Client: The target is DNA-damage-inducible protein I: MRINITLDKEQKLGQQIIDAFQNEITHRVQCVFPATKVNVKKGSMTGVEAIGFDKEADRETLGSILQEIWEDDSWR

The starting nanobody, numbered sequentially, is: QLQLVESGGGLVQAGGSMRLSCAASGSVRNHLMGWHRQAPGKQRELVAAIYLEAIEYDDSVKGRFTISRDNTKNTVYLQMNSLKVEDTAVYYCARWDGSLLRPGYWGQGTQVTVSS

This is the structural model for those sequences.
Amino acid sequence: MRINITLDKEQKLGQQIIDAFQNEITHRVQCVFPATKVNVKKGSMTGVEAIGFDKEADRETLGSILQEIWEDDSWR
Amino acid sequence: QLQLVESGGGLVQAGGSMRLSCAASGSVRNHLMGWHRQAPGKQRELVAAIYLEAIEYDDSVKGRFTISRDNTKNTVYLQMNSLKVEDTAVYYCARWDGSLLRPGYWGQGTQVTVSS
Repeated sequence: MRINITLDKEQKLGQQIIDAFQNEITHRVQCVFPATKVNVKKGSMTGVEAIGFDKEADRETLGSILQEIWEDDSWR
Repeated sequence: QLQLVESGGGLVQAGGSMRLSCAASGSVRNHLMGWHRQAPGKQRELVAAIYLEAIEYDDSVKGRFTISRDNTKNTVYLQMNSLKVEDTAVYYCARWDGSLLRPGYWGQGTQVTVSS
């Protein structure tokens, strides 16, 4: 299972903020999906890509984790 | 709906200090929070951001401004020292959504005016 988060490269956020964000998401996701790798990068388009979450129950659980972290649905 | 309310702005002489506060109606602990400013005729620009233990500043304010927060009061602060006339702007508190693309929540702003 992998989660790839792409942030807009036009954001002026520094690498310390990006690293802290990646670490927090990794910790929260790995509490439920221990083998999941989380990667955060800058790119042309923002988005969240979840790979290997083929079961509907797993996608619903991941969605709940991410919503708890973010308190909105911007990633859906 | 999350509400952000800025306070602490006003008139100050160049070289002076001022502390801005941003009271949030919800948690700030696990969210990227920041201060932006908009001077007359300019675009809104990021001044400082804080997420967990990580802090970032715009180069124009490094060494002069300090962002901090109090998670128990759901409040974010901006301590501004050695103020310059060019720091004159409306200062906005912001919270990002989960994409980190752009702030999803903004306060109404507080005016900071630095006189020579």

Consultant: All structures and binding outcomes here are computed predictions, not measurements.

Client: How does the first round, Y51L with L100T, fare?

Consultant: In the binder's CDR2, Y51 rests on target I17, A20 and F21. In CDR3, L100 contacts target L7 and F21, and its backbone hydrogen-bonds to Q11. The pair ranks level with the start, which remains the incumbent. The pose shifts: L51 keeps A20 and F21, while T100 only grazes target T46. New contacts elsewhere may offset the losses.

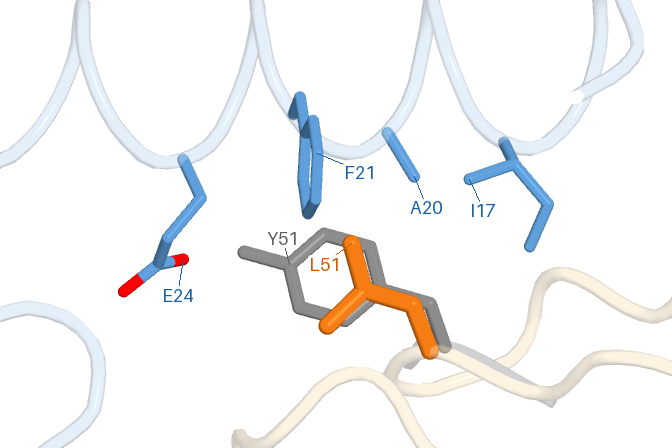
Y51L beside target I17, A20, F21 and E24, with the old side chain gray, the new one orange and target residues blue. Dashes in these pictures mark polar contacts in a single prediction; a bond that most other predictions lack is treated as absent in the text.

Client: What about I55Y?

Consultant: I55, in CDR2, merely brushes target Q16 and I17. The ranking hardly moves, so isoleucine stays. Tyrosine makes no firmer contact, suggesting that extra bulk here has little to engage.

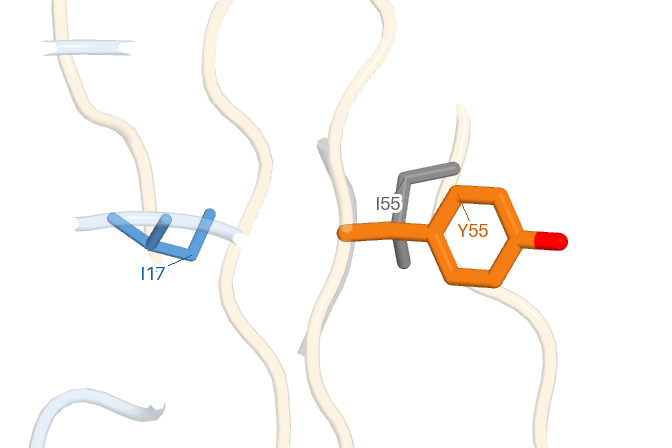
I55Y near target I17.

Client: And L32K?

Consultant: L32, in CDR1, lies against target L13 and I17. This swap ranks far lower and is dropped. No reliable pose emerges, but placing a charge against two hydrophobic side chains is probably costly.

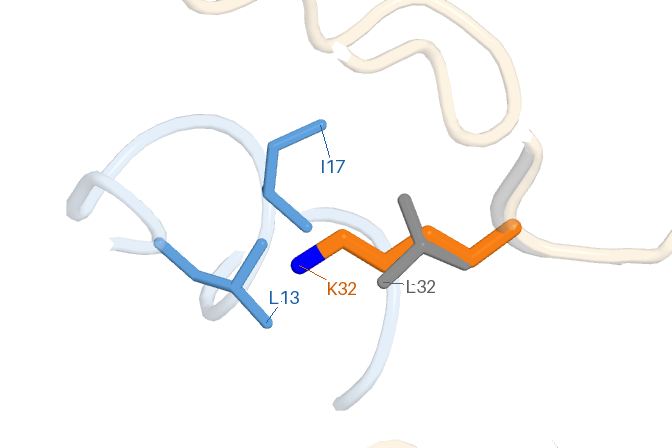
L32K laid onto the earlier pose, with target L13 and I17.

Client: What does Y51M do?

Consultant: It replaces the ring covering target I17, A20 and F21. The design ranks lower, so tyrosine stays. The variant cannot be placed with confidence; flexible methionine may fit this helix face less well.

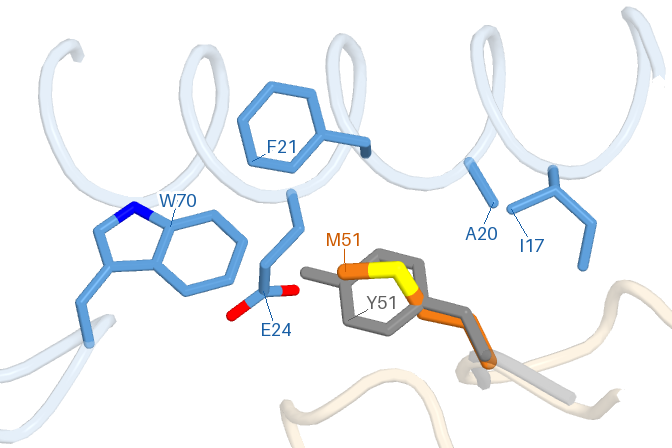
Y51M with target I17, A20, F21, E24 and W70.

Client: How about L100Y?

Consultant: The leucine touches target L7, F21 and Q11. The rank is about the same, and the incumbent stands. Tyrosine meets target F21 and W70, while binder G98 loses its backbone hydrogen bond to W70, possibly an even trade.

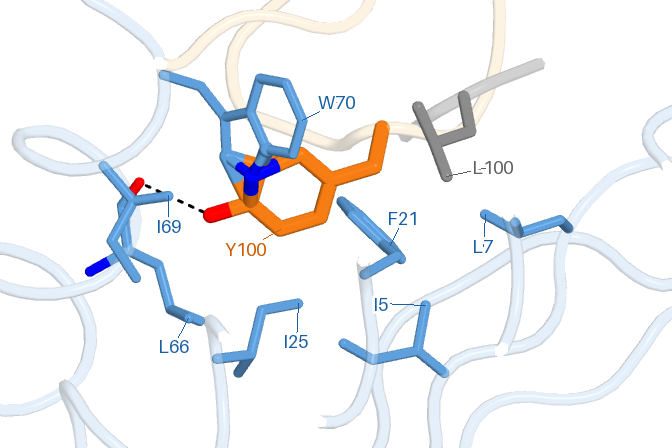
L100Y among target residues including L7, F21 and W70.

Client: And Y51F?

Consultant: This takes the hydroxyl off the ring lying on target I17, A20 and F21. It ranks alongside the incumbent and is not adopted. Phenylalanine keeps those contacts, so the hydroxyl seems dispensable.

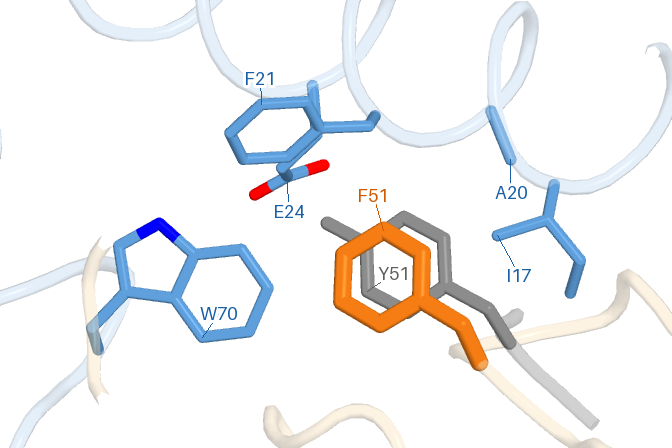
Y51F with target I17, A20, F21, E24 and W70.

Client: What happens with H31T?

Consultant: H31, in CDR1, hydrogen-bonds to target E71. There is no real change in rank, and histidine remains. Threonine finds no lasting contact, and binder W96 and L101 lose hydrogen bonds to target Q11. Those bonds apparently matter little at this stage.

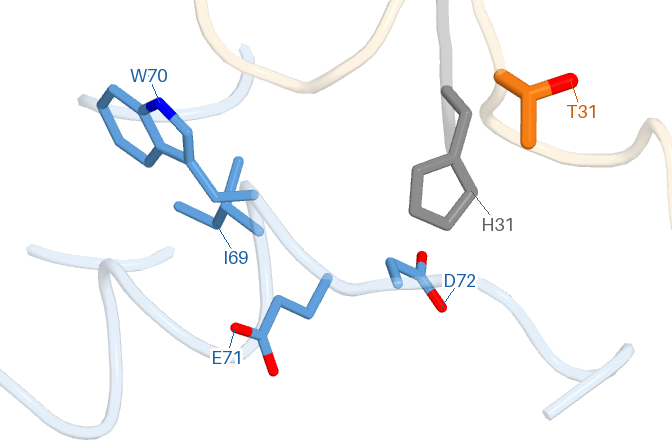
H31T near target I69, W70, E71 and D72.

Client: What of L100A?

Consultant: It trims the side chain touching target L7 and F21. The result is roughly a tie, leaving the incumbent in place. Alanine has no stable partner, so this position's side chain appears to contribute little.

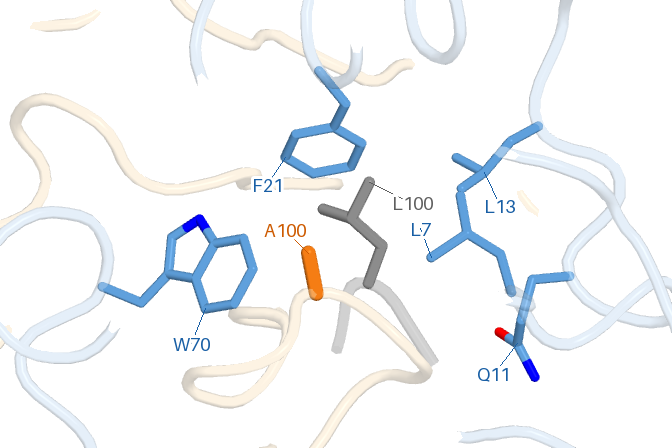
L100A with target L7, Q11, L13, F21 and W70.

Client: And A54S?

Consultant: A54, in CDR2, sits against target Q16 and I17. The swap ranks higher and becomes the incumbent. Serine keeps both contacts and adds a hydrogen bond to the Q16 backbone, a plausible source of the gain.

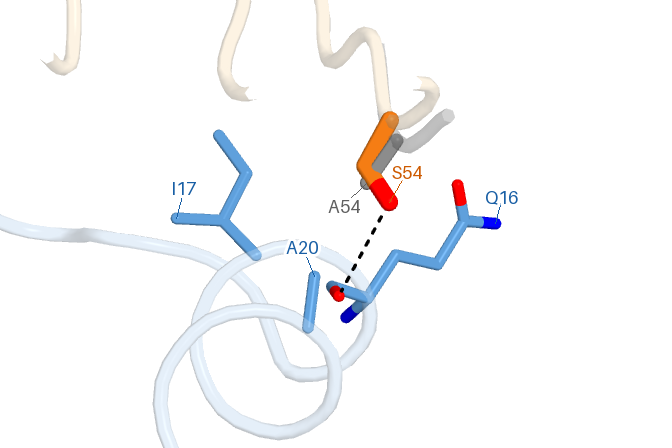
A54S beside target Q16, I17 and A20.

Client: How do L32F and G98V fare together?

Consultant: L32 contacts target L13 and I17, and the backbone of G98, in CDR3, bonds to target W70. The pair ranks far lower and is discarded. There is no trustworthy pose to inspect. Phenylalanine may be too bulky, or valine may prevent a loop shape that glycine allows; the effects cannot be separated.

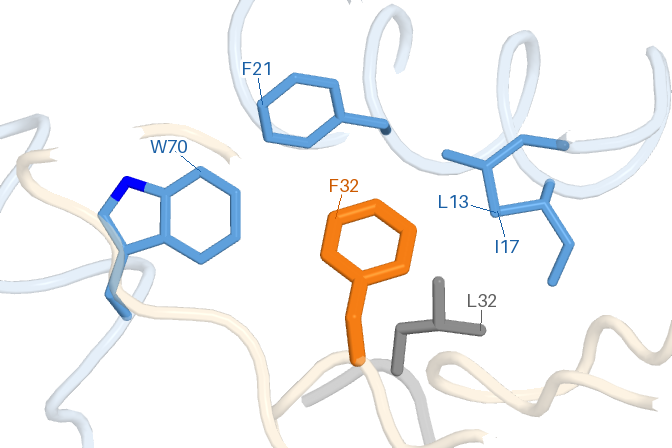
L32F with target L13, I17, F21 and W70.

Client: What about P103F?

Consultant: P103, in CDR3, only skims target Q11. Phenylalanine ranks higher and is carried forward with S54. Its ring reaches target L13, and the pose shifts, bringing binder L32 onto target F21 and binder W96 onto L7 and F21. Better hydrophobic coverage probably outweighs the contacts that CDR2 loses with I17.

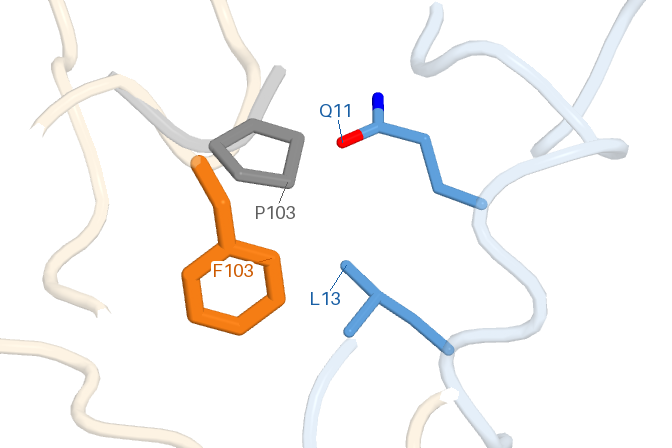
P103F beside target Q11 and L13.

Client: And W96L?

Consultant: W96, in CDR3, now touches target L7, Q11, L13 and F21. This round ranks higher, giving a new incumbent. Leucine retains L7 and F21, while target D8 gains a backbone-to-backbone hydrogen bond with binder L101 and a contact with R102. The smaller side chain may let the loop settle against the target's strand.

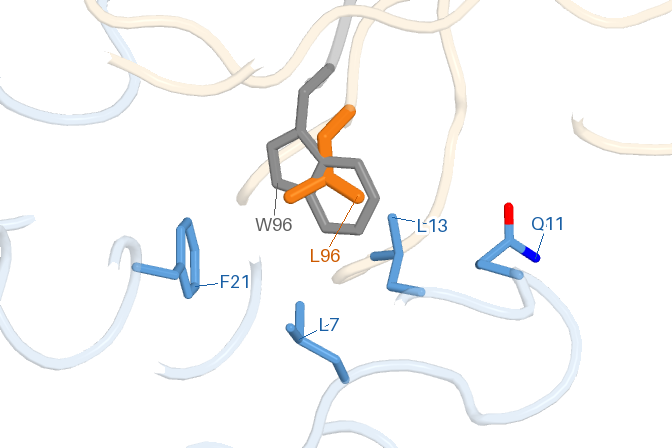
W96L with target L7, Q11, L13 and F21.

Client: What comes of E56Y with R102T?

Consultant: E56, in CDR2, hydrogen-bonds to the target backbone from G14 through I17. R102, in CDR3, forms a salt bridge with target D8 and touches Q11. Together the swaps rank far lower, and neither is kept. Y56 just leans on G14, while T102 hydrogen-bonds to D8 and Q11 without the charge pairing. Either loss could be responsible.

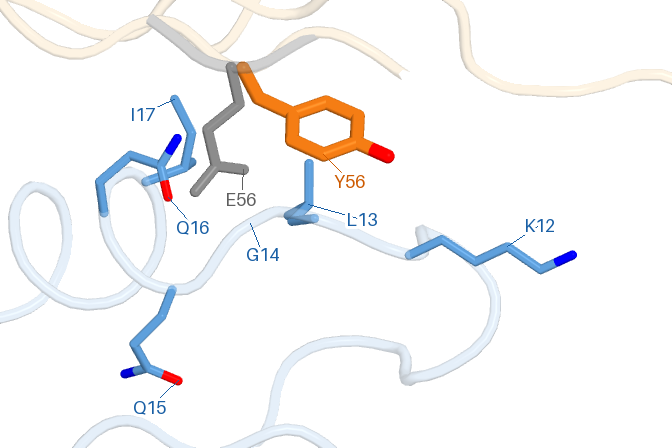
E56Y, from the paired swap, beside target K12 through I17.

Client: And E56Y alone?

Consultant: The same glutamate and its backbone bonds are at stake, with R102 intact. Again the design ranks far lower and is dropped, so this swap suffices for the damage. Tyrosine touches target G14 and I17 but makes none of those bonds. The carboxylate likely caps exposed backbone NH groups where the target helix begins, which a phenol cannot match.

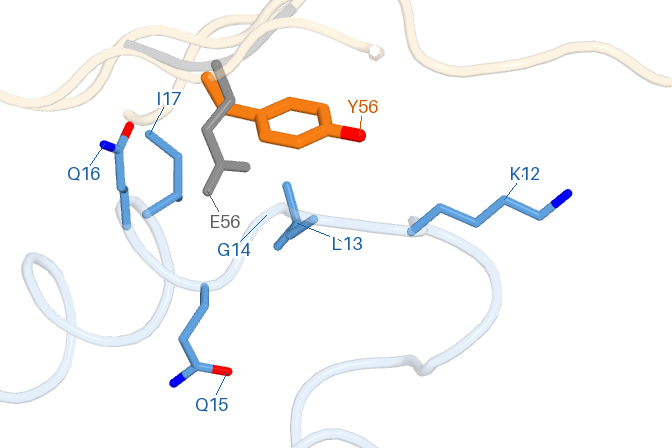
E56Y alone beside target K12 through I17.

Client: How about L32I with S54A?

Consultant: L32 rests on target L13 and I17, while S54 by now scarcely reaches Q16, I17 and A20. The combination ranks higher and takes over as incumbent. I32 adds target F21, the restored A54 contacts I17, and binder N30 gains hydrogen bonds to target D72 and S74. Isoleucine's branching may fit better, and serine's earlier bond is already gone, but neither swap can claim the credit alone.

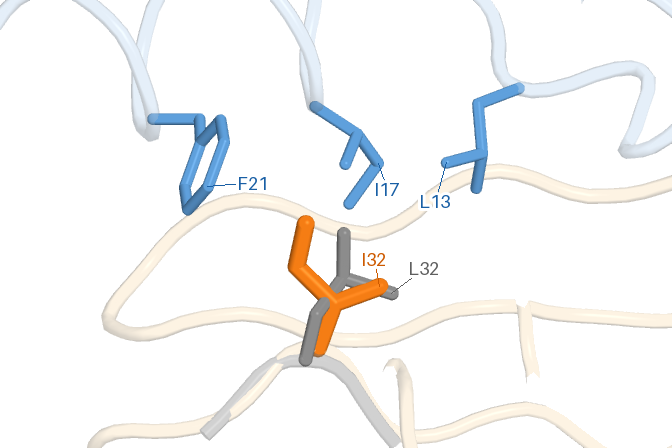
L32I with target L13, I17 and F21.

Client: And I32L with E56D?

Consultant: I32 covers target L13, I17 and F21, and E56 bonds to the backbone from G14 through I17. This pair ranks lower, so the incumbent holds. Leucine loses F21, aspartate bonds only to G14, and binder N30 loses its new bonds. Aspartate is probably too short for the full cap, though both swaps may contribute.

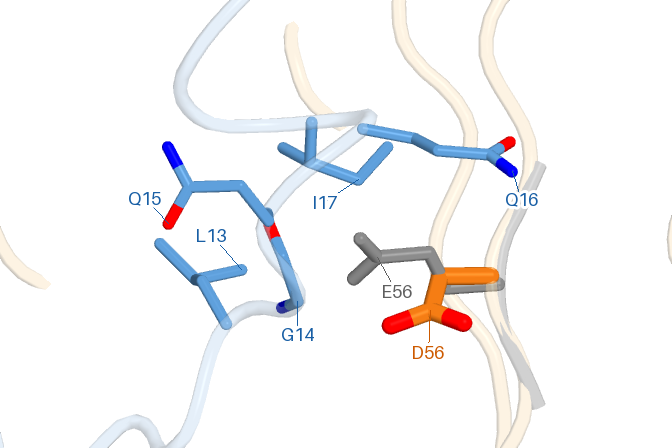
E56D beside target L13 through I17.

Client: What does F103S do?

Consultant: F103 lies against target Q11 and L13, with a backbone hydrogen bond to Q11. Serine ranks lower and is set aside. It keeps that bond, but in a shifted pose it touches target D8 and leaves L13. That suggests the ring helps hold the binder's orientation.

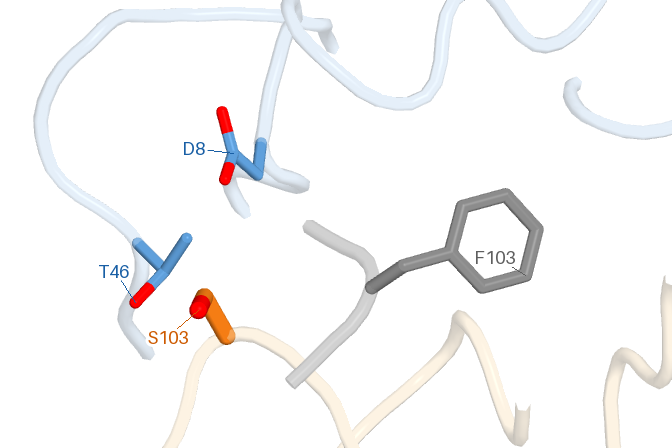
F103S with target D8 and T46, the old binder laid onto the new pose.

Client: And L100T on its own?

Consultant: L100 now hydrogen-bonds through its backbone to target T46. The ranking is essentially unchanged, and leucine stays. Threonine makes the same bond, consistent with the side chain mattering little.

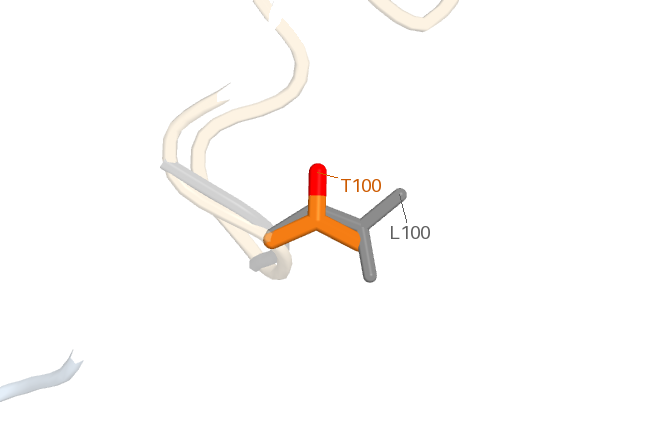
L100T, with no target residue close enough to be drawn.

Client: Which design is best overall?

Consultant: The incumbent carrying L32I, W96L and P103F, with position 54 back to alanine. It ranks far higher than the start, and its predicted interface is confident: QLQLVESGGGLVQAGGSMRLSCAASGSVRNHIMGWHRQAPGKQRELVAAIYLEAIEYDDSVKGRFTISRDNTKNTVYLQMNSLKVEDTAVYYCARLDGSLLRFGYWGQGTQVTVSS

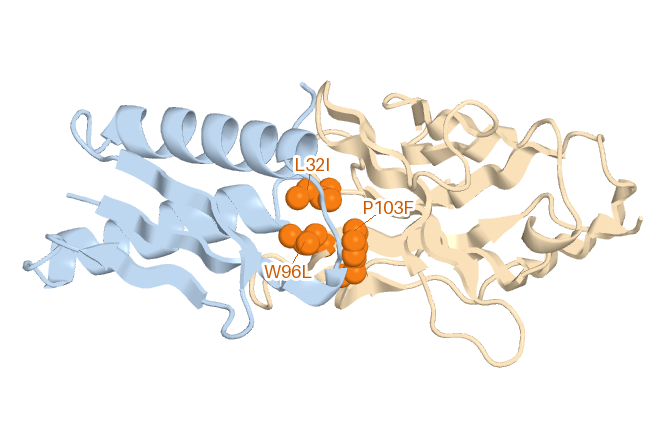
The whole final complex, target pale blue and binder pale orange, with side chains that differ from the start as orange spheres.

Client: So what does this target want from a binder?

Consultant: The predictions favor well-fitted hydrophobic side chains over target L7, L13, I17 and F21. On the binder, that means isoleucine at 32, leucine rather than tryptophan at 96, and phenylalanine at 103. At 51, tyrosine or phenylalanine covers the helix face, and leucine is tolerated in the one pairing tried.

They also favor glutamate at binder 56, reaching the backbone at the start of the target helix. Binder L101 and R102 engage the strand around target D8, and N30 bonds to target D72 and S74, although no round isolates their value. Binder positions 31, 55 and 100 tolerate the swaps tried, and the choice of alanine or serine at 54 seems to depend on the pose.

The swaps to avoid are lysine at 32, methionine at 51, tyrosine at 56 and serine at 103, along with the pairings of L32F with G98V and I32L with E56D.